# Designing a minibinder against glycine cleavage system H protein

The binder covers a patch of bacterial glycine cleavage system H protein where strands present valine and tyrosine side chains among acidic residues, beside a polar loop. The binder is an 83-residue helical protein that meets this surface with helices 3 and 4.

Target sequence: MEIPEDLFYTEEHEWIRRVADDRVRIGITDYAQDQLGDVVYVELPTEGKRVAKEDLVVEIESTKSVGEVYAPFSGSIVAVNQAVADSPELVNSSPYGEGWLVEIEVQGEFSTEGLLDSTAYRELTE

Starting binder sequence: MSRVEELALLFERILERFRAAGRSDEEAFEEFYEELLRRGVGNEEAMEIIKEMLKRFPQYKDAILAFLRMYRDAMQEEERRAR

Here is the predicted structure of the unmutated complex.
Amino acid sequence: MEIPEDLFYTEEHEWIRRVADDRVRIGITDYAQDQLGDVVYVELPTEGKRVAKEDLVVEIESTKSVGEVYAPFSGSIVAVNQAVADSPELVNSSPYGEGWLVEIEVQGEFSTEGLLDSTAYRELTE
Amino acid sequence: MSRVEELALLFERILERFRAAGRSDEEAFEEFYEELLRRGVGNEEAMEIIKEMLKRFPQYKDAILAFLRMYRDAMQEEERRAR
């Protein structure tokens, strides 16, 4: 399973890439897409939506189950990956690249409190 | 028109017909599921049809996703019996 070393992770199998001081990109991990199976539908939020930490922001329907993606930070949805809505299989084929889901502009200070680094995440999935 | 496109349109017609008659969405799903079986639609093609339904009929998203979940449950039940 691929676990990029330069990302942060959640226990809910989301990855977080810091793309600017107050902006993060979020998707699901290679482990999570493998567990879900073939993705059929991704429901993305509206750009501009304000979210609180732990709010549900994306639902992923697969042939096997439903994946739920929660906001790791309070903030605003500032981008959604329309390509994934058009081609949900990108979540399976490129979970860390073209299969990204949303970007959040973080309200307040960016903090890694409660997040996992790649080593901790690998231990979680083993 | 492809078979995938035709069956996506059939789902919409069945759903609207059942709703107009005051019948449940679940009854419409059963009717559509039986039609898929009669036509020999396999699981992979059924998923293509569901994706086409979601693209064509976003106004029926909740019903289409409920059908997907019913189909997924049926596939899992079939797999469990085959073991």

All structures here are predicted, and every change in binding is a computer model's assessment of them, not a measurement. Each variant is made from the running best and compared with it, beginning with the starting binder. Mutations are always in the binder.

## 1. L68->Y/R72->Y/Q76->E

What do two tyrosines and a glutamate do in helix 4?

Prediction: A large loss. In the starting binder, R72 forms a salt bridge with target E61, hydrogen-bonds to the backbone of S62 and S65, and lies against loop residues T63, K64 and S65. Binder Q76 bonds to the target's K64 backbone, while L68 grazes target V40 and E61. The variant cannot be placed reliably, and no single mutation can be blamed.

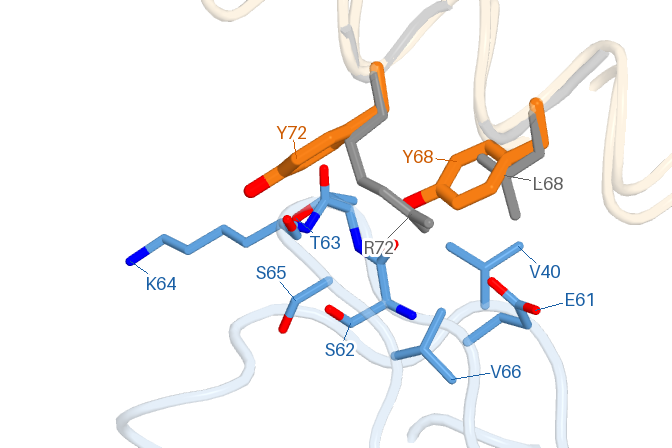
R72->Y and L68->Y are laid onto the earlier pose, with old side chains gray, new ones orange, and target V40 and E61 to V66 blue. The close-ups each come from a single predicted structure, whose polar contacts are dashed; the text counts only contacts that most of the models share.

## 2. E44->D/I50->F/E78->A

How do a shorter acid and an aromatic ring in helix 3 fare alongside an alanine in helix 4?

Prediction: Together they bring a loss. Binder E44 has no lasting target contact, but D44 sits near target D38, suggesting repulsion. Position 50 still only brushes target V40, and position 78 stays out of contact. New contacts elsewhere, including a salt bridge from binder K51 to target E89, come with the loss of Q76's hydrogen bond.

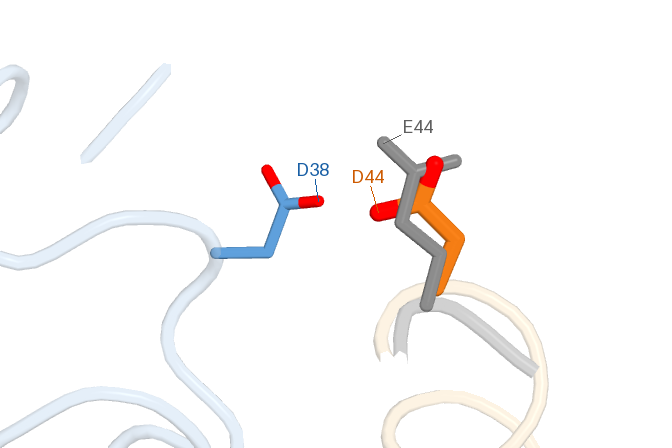
E44->D appears near target D38, with the old binder laid onto the new pose.

## 3. K51->E/L54->I/R72->D

What if two basic residues turn acidic and a leucine becomes isoleucine?

Prediction: The loss is large. Binder K51 and L54, in helix 3, normally rest on target V40 and Y41 respectively; the variant has no dependable pose. Aspartate at 72 would face target E61 with a like charge, one plausible cause among several.

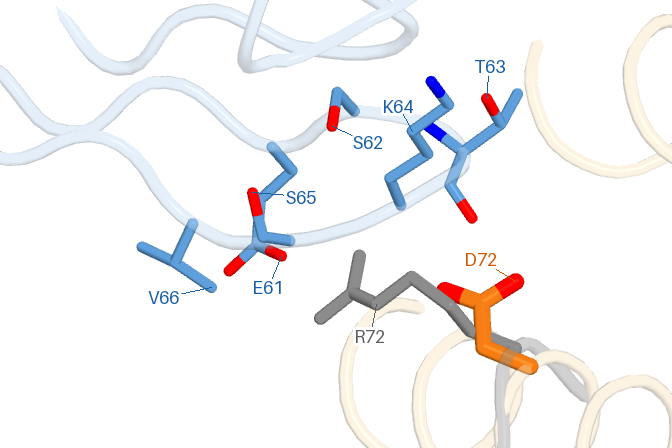
R72->D is overlaid on the earlier pose beside target E61 to V66.

## 4. I50->L/L54->M/L68->R

What follows from two hydrophobic swaps in helix 3 and an arginine in helix 4?

Prediction: A large loss follows. The original residues lie at or near target V40 and Y41, and the model cannot settle on a position for the variant. A charge at 68 may suit that nonpolar patch poorly, though its effect is not isolated.

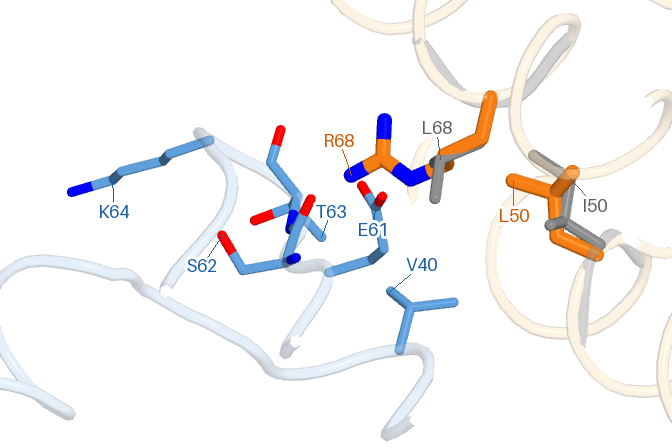
L68->R and I50->L are overlaid on the earlier pose near target V40 and E61 to K64.

## 5. R72->Y

What does tyrosine at 72 do alone?

Prediction: It causes a large loss. No trustworthy pose emerges, so this mutation suffices for a loss like that of variant 1. Tyrosine offers bulk but lacks arginine's charge and multiple hydrogen-bond donors, which probably engage target E61 and the loop backbone together.

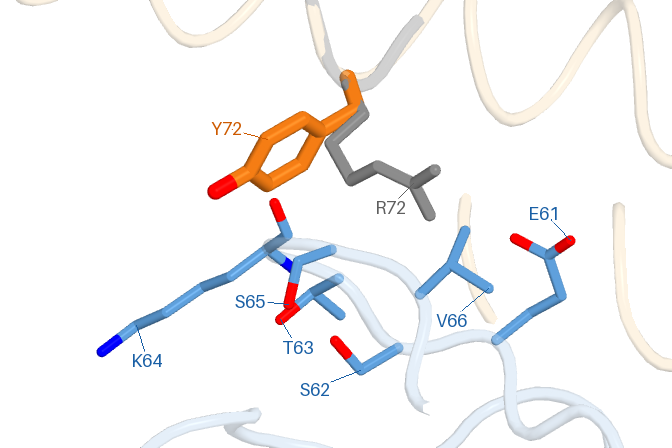
R72->Y is shown on the earlier pose with target E61 to V66.

## 6. L54->F

How does phenylalanine compare with leucine in helix 3?

Prediction: It gives a gain. Binder L54 touches target Y41, whereas F54 reaches both V40 and Y41. The broader ring appears to cover this hydrophobic patch more fully. This variant becomes the running best, and F54 is carried forward.

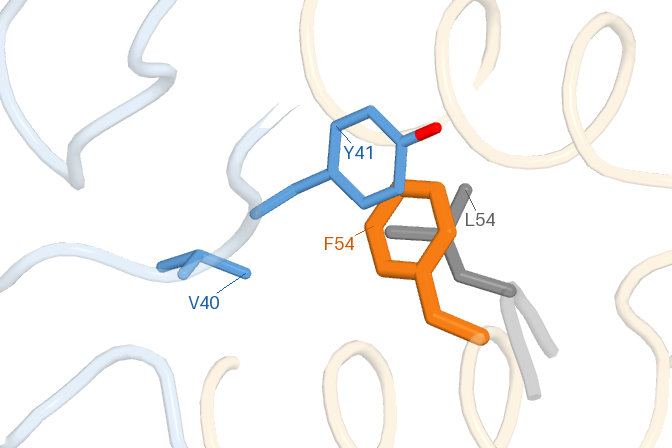
L54->F is shown with target V40 and Y41.

## 7. R72->P

What happens with proline in helix 4?

Prediction: The result is a large loss, with no reliable placement. Proline cannot reproduce arginine's salt bridge to target E61 or its bonds to the loop, and it may also distort the helix.

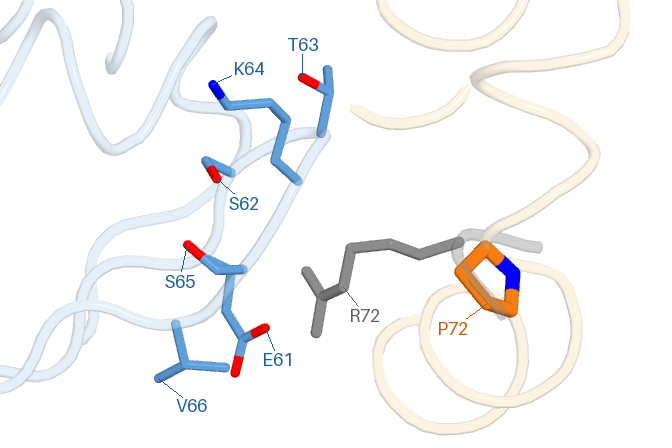
R72->P is laid onto the earlier pose next to target E61 to V66.

## 8. L65->E

How does a glutamate fare in place of this helix 4 leucine?

Prediction: It produces a loss. Binder L65 nestles against target Y41 and E61. E65 gives up Y41 and sits near target E43, E59 and E61, where repulsion is likely. The binder's L68, R69 and Q76 also lose contacts with target V40, E61 and K64 respectively.

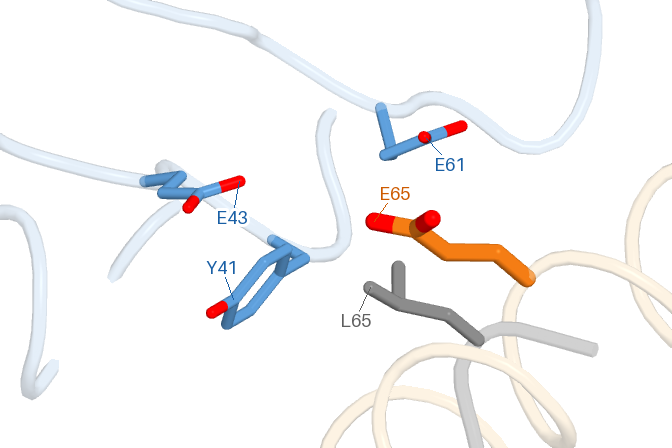
L65->E is shown among target Y41, E43 and E61.

## 9. F54->W/K61->L/R72->G

What comes of enlarging the ring at 54 while removing two positive charges?

Prediction: A large loss, and the pose becomes uncertain. Binder K61 and R72 had supplied salt bridges to target E43 and E61, which leucine and glycine cannot form. Losing R72 may be explanation enough, so tryptophan's fit against target V40 and Y41 remains unknown.

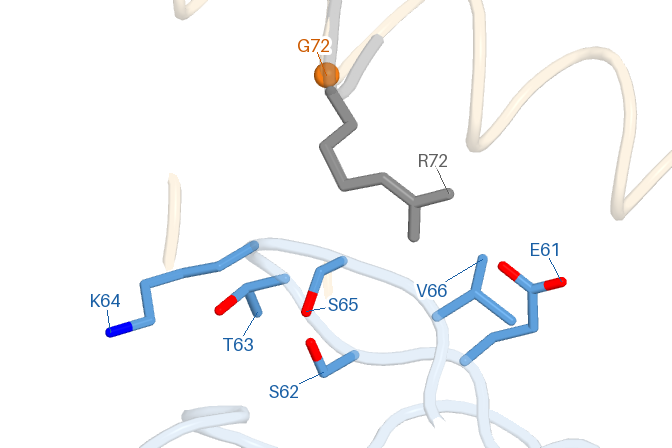
R72->G is overlaid on the earlier pose with target E61 to V66.

## 10. M75->S

Does a small polar residue late in helix 4 change anything?

Prediction: Yes, there is a loss. Binder M75 skims target T63, while serine makes no lasting contact, and binder R72 loses its bond to the target's S65 backbone. Methionine may help support the neighboring loop contacts.

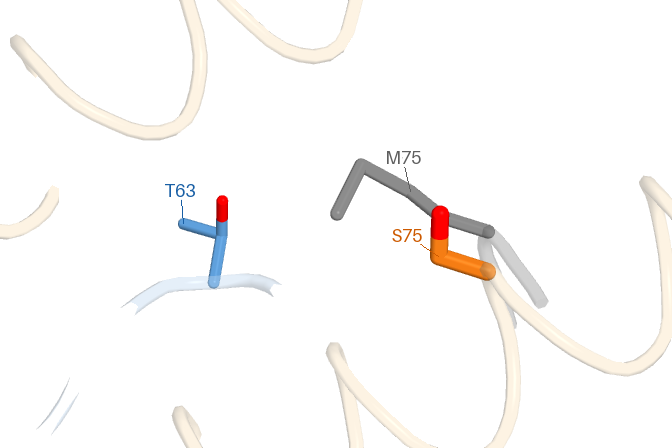
M75->S is shown with target T63.

## 11. K51->W

What does tryptophan do in place of this helix 3 lysine?

Prediction: It leads to a large loss. In the running best, K51 both leans on target V40 and forms a salt bridge with E89. Tryptophan lacks the charge and may be too bulky here; the variant finds no convincing pose.

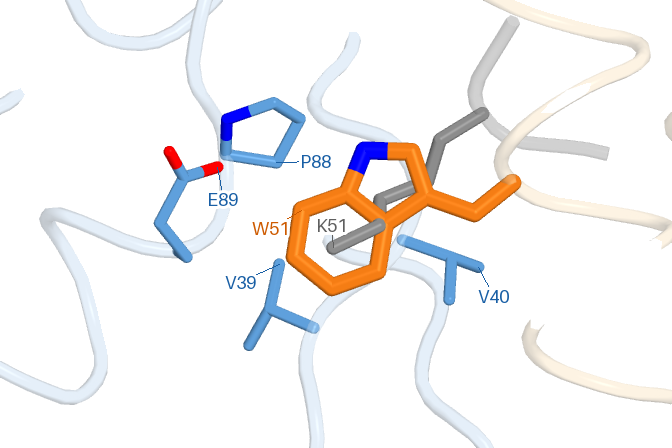
K51->W is shown with target V39, V40, P88 and E89.

## 12. K55->Q

What if the lysine one turn further along becomes glutamine?

Prediction: The model returns a loss. Binder K55 only grazes target D86, whereas Q55 hydrogen-bonds to its backbone, and packing is added at target D38 and T63. However, binder R69 loses its salt bridge to target E61, and R72 its bond to the S65 backbone. These mixed changes do not clearly explain the outcome.

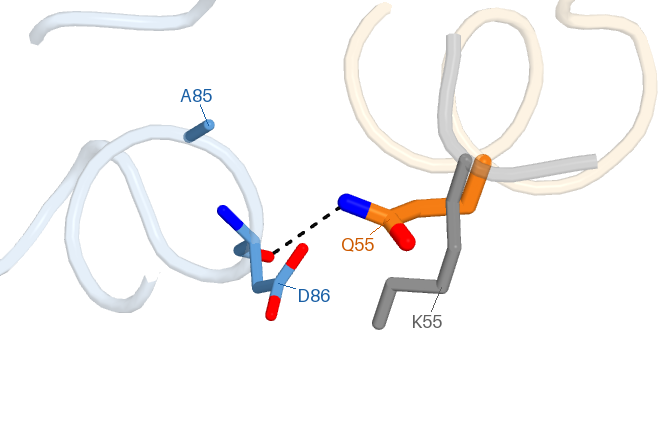
K55->Q is shown beside target A85 and D86.

## 13. L68->H

How does histidine fare in the middle of helix 4?

Prediction: The loss is large. In the running best, L68 sits against target V40 and E61, but the histidine variant cannot be positioned with confidence. A flat, polar ring probably fits this space less well than leucine.

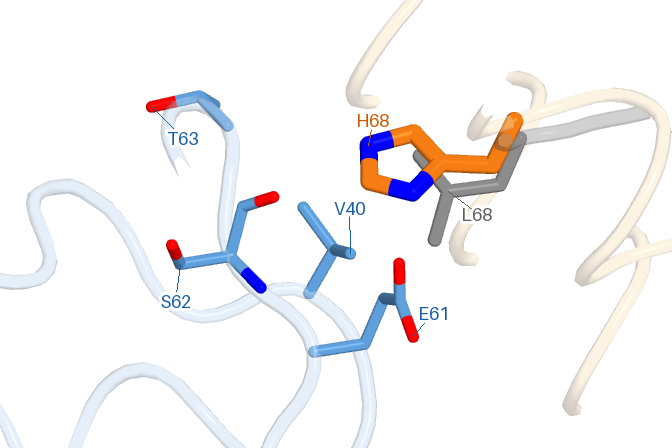
L68->H is shown with target V40, E61, S62 and T63.

## 14. L68->V/R69->V/R72->G

What happens when three helix 4 side chains shrink?

Prediction: A large loss results, leaving the pose unresolved. All three original residues contact target E61, both arginines through salt bridges. Stripping that acid of its partners is a likely cause, although the mutations cannot be separated here.

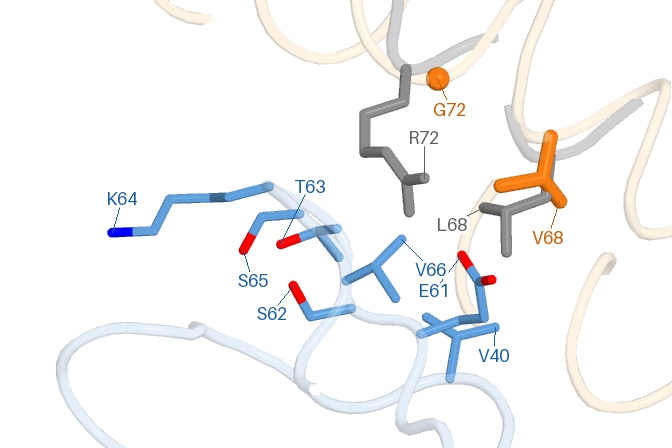
R72->G and L68->V are laid onto the earlier pose near target V40 and E61 to V66.

## 15. K55->T/K61->A/L68->K

What if two lysines are removed and another is introduced at 68?

Prediction: The combination gives a large loss, without a dependable pose. Alanine cannot match binder K61's contacts with target Y41 and E43, and K68 would bring a charge beside target V40. Either may matter more than changing K55, which only brushes target D86.

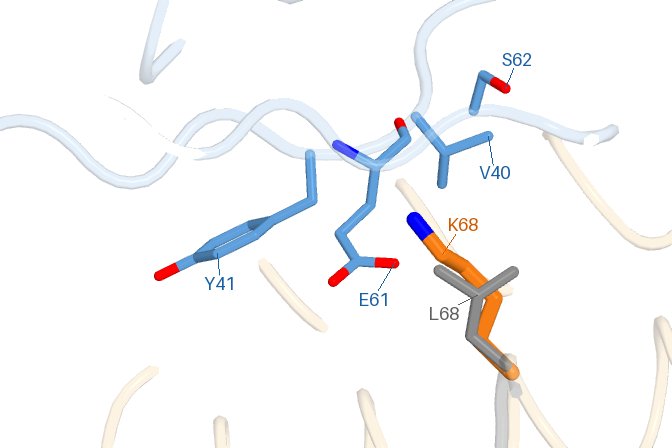
L68->K is overlaid on the earlier pose with target V40, Y41, E61 and S62.

## 16. V4->L/E30->R/M47->A

What comes of one mutation in each of helices 1, 2 and 3?

Prediction: A large gain. Binder M47 lies against target T63, whereas A47 meets D38. Target T63 now has a hydrogen bond with binder N43 and packing from Y71. Meanwhile, binder R69 loses its salt bridge, and R72 and Q76 lose their bonds to the target's S65 and K64 backbones respectively.

The smaller alanine may let the helices settle differently. Positions 4 and 30 make no lasting target contact before or after, but could act through the fold or overall charge, so the credit belongs to the set. All three are carried forward.

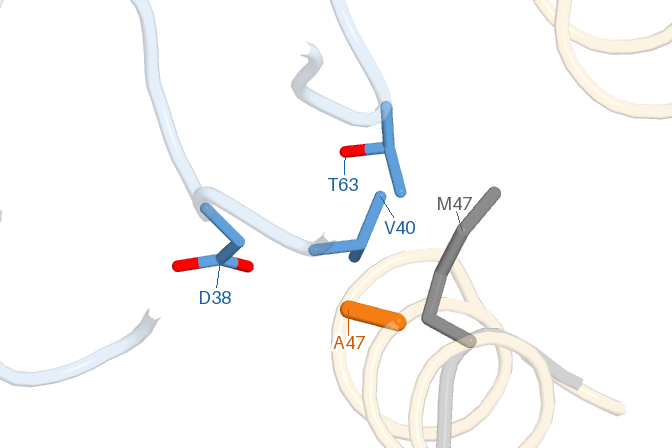
M47->A is shown with target D38, V40 and T63.

## The final design

The overall best is variant 16, carrying V4->L/E30->R/M47->A/L54->F. It shows a large predicted gain over the start, and its interface is modelled with confidence.

Final binder sequence: MSRLEELALLFERILERFRAAGRSDEEAFREFYEELLRRGVGNEEAAEIIKEMFKRFPQYKDAILAFLRMYRDAMQEEERRAR

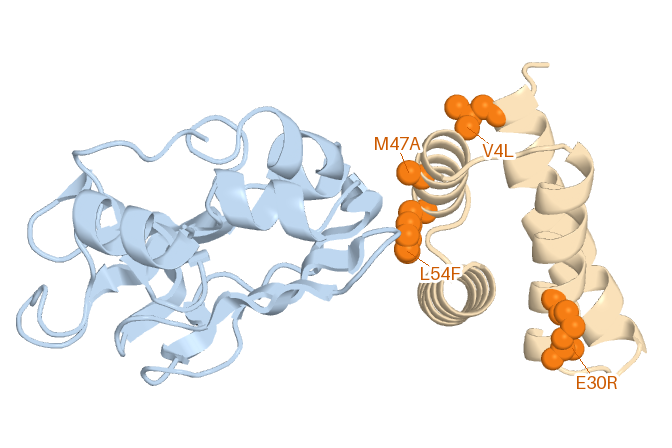
The final complex shows the target in pale blue and the binder in pale orange, with side chains that differ from the start as orange spheres.

## What this target wants from a binder

The predictions favor arginine at binder position 72, pairing with target E61, bonding to the S62 backbone and lying along the loop. Every variant that replaces it shows a large predicted loss.

Over target V40 and Y41, they favor hydrophobic cover: binder I50 and L68 on the valine, and F54 and L65 on the tyrosine. At the edges, binder K51 and K61 combine packing with salt bridges to target E89 and E43 respectively. A small residue at 47, with binder N43 and Y71 meeting target T63, is favored in the company of L4 and R30.

The predictions argue against placing acids near the target's acids, histidine or probably a positive charge at 68, and tryptophan at 51. They also favor keeping binder K55 and M75, since even replacing a lightly touching residue can disturb contacts elsewhere.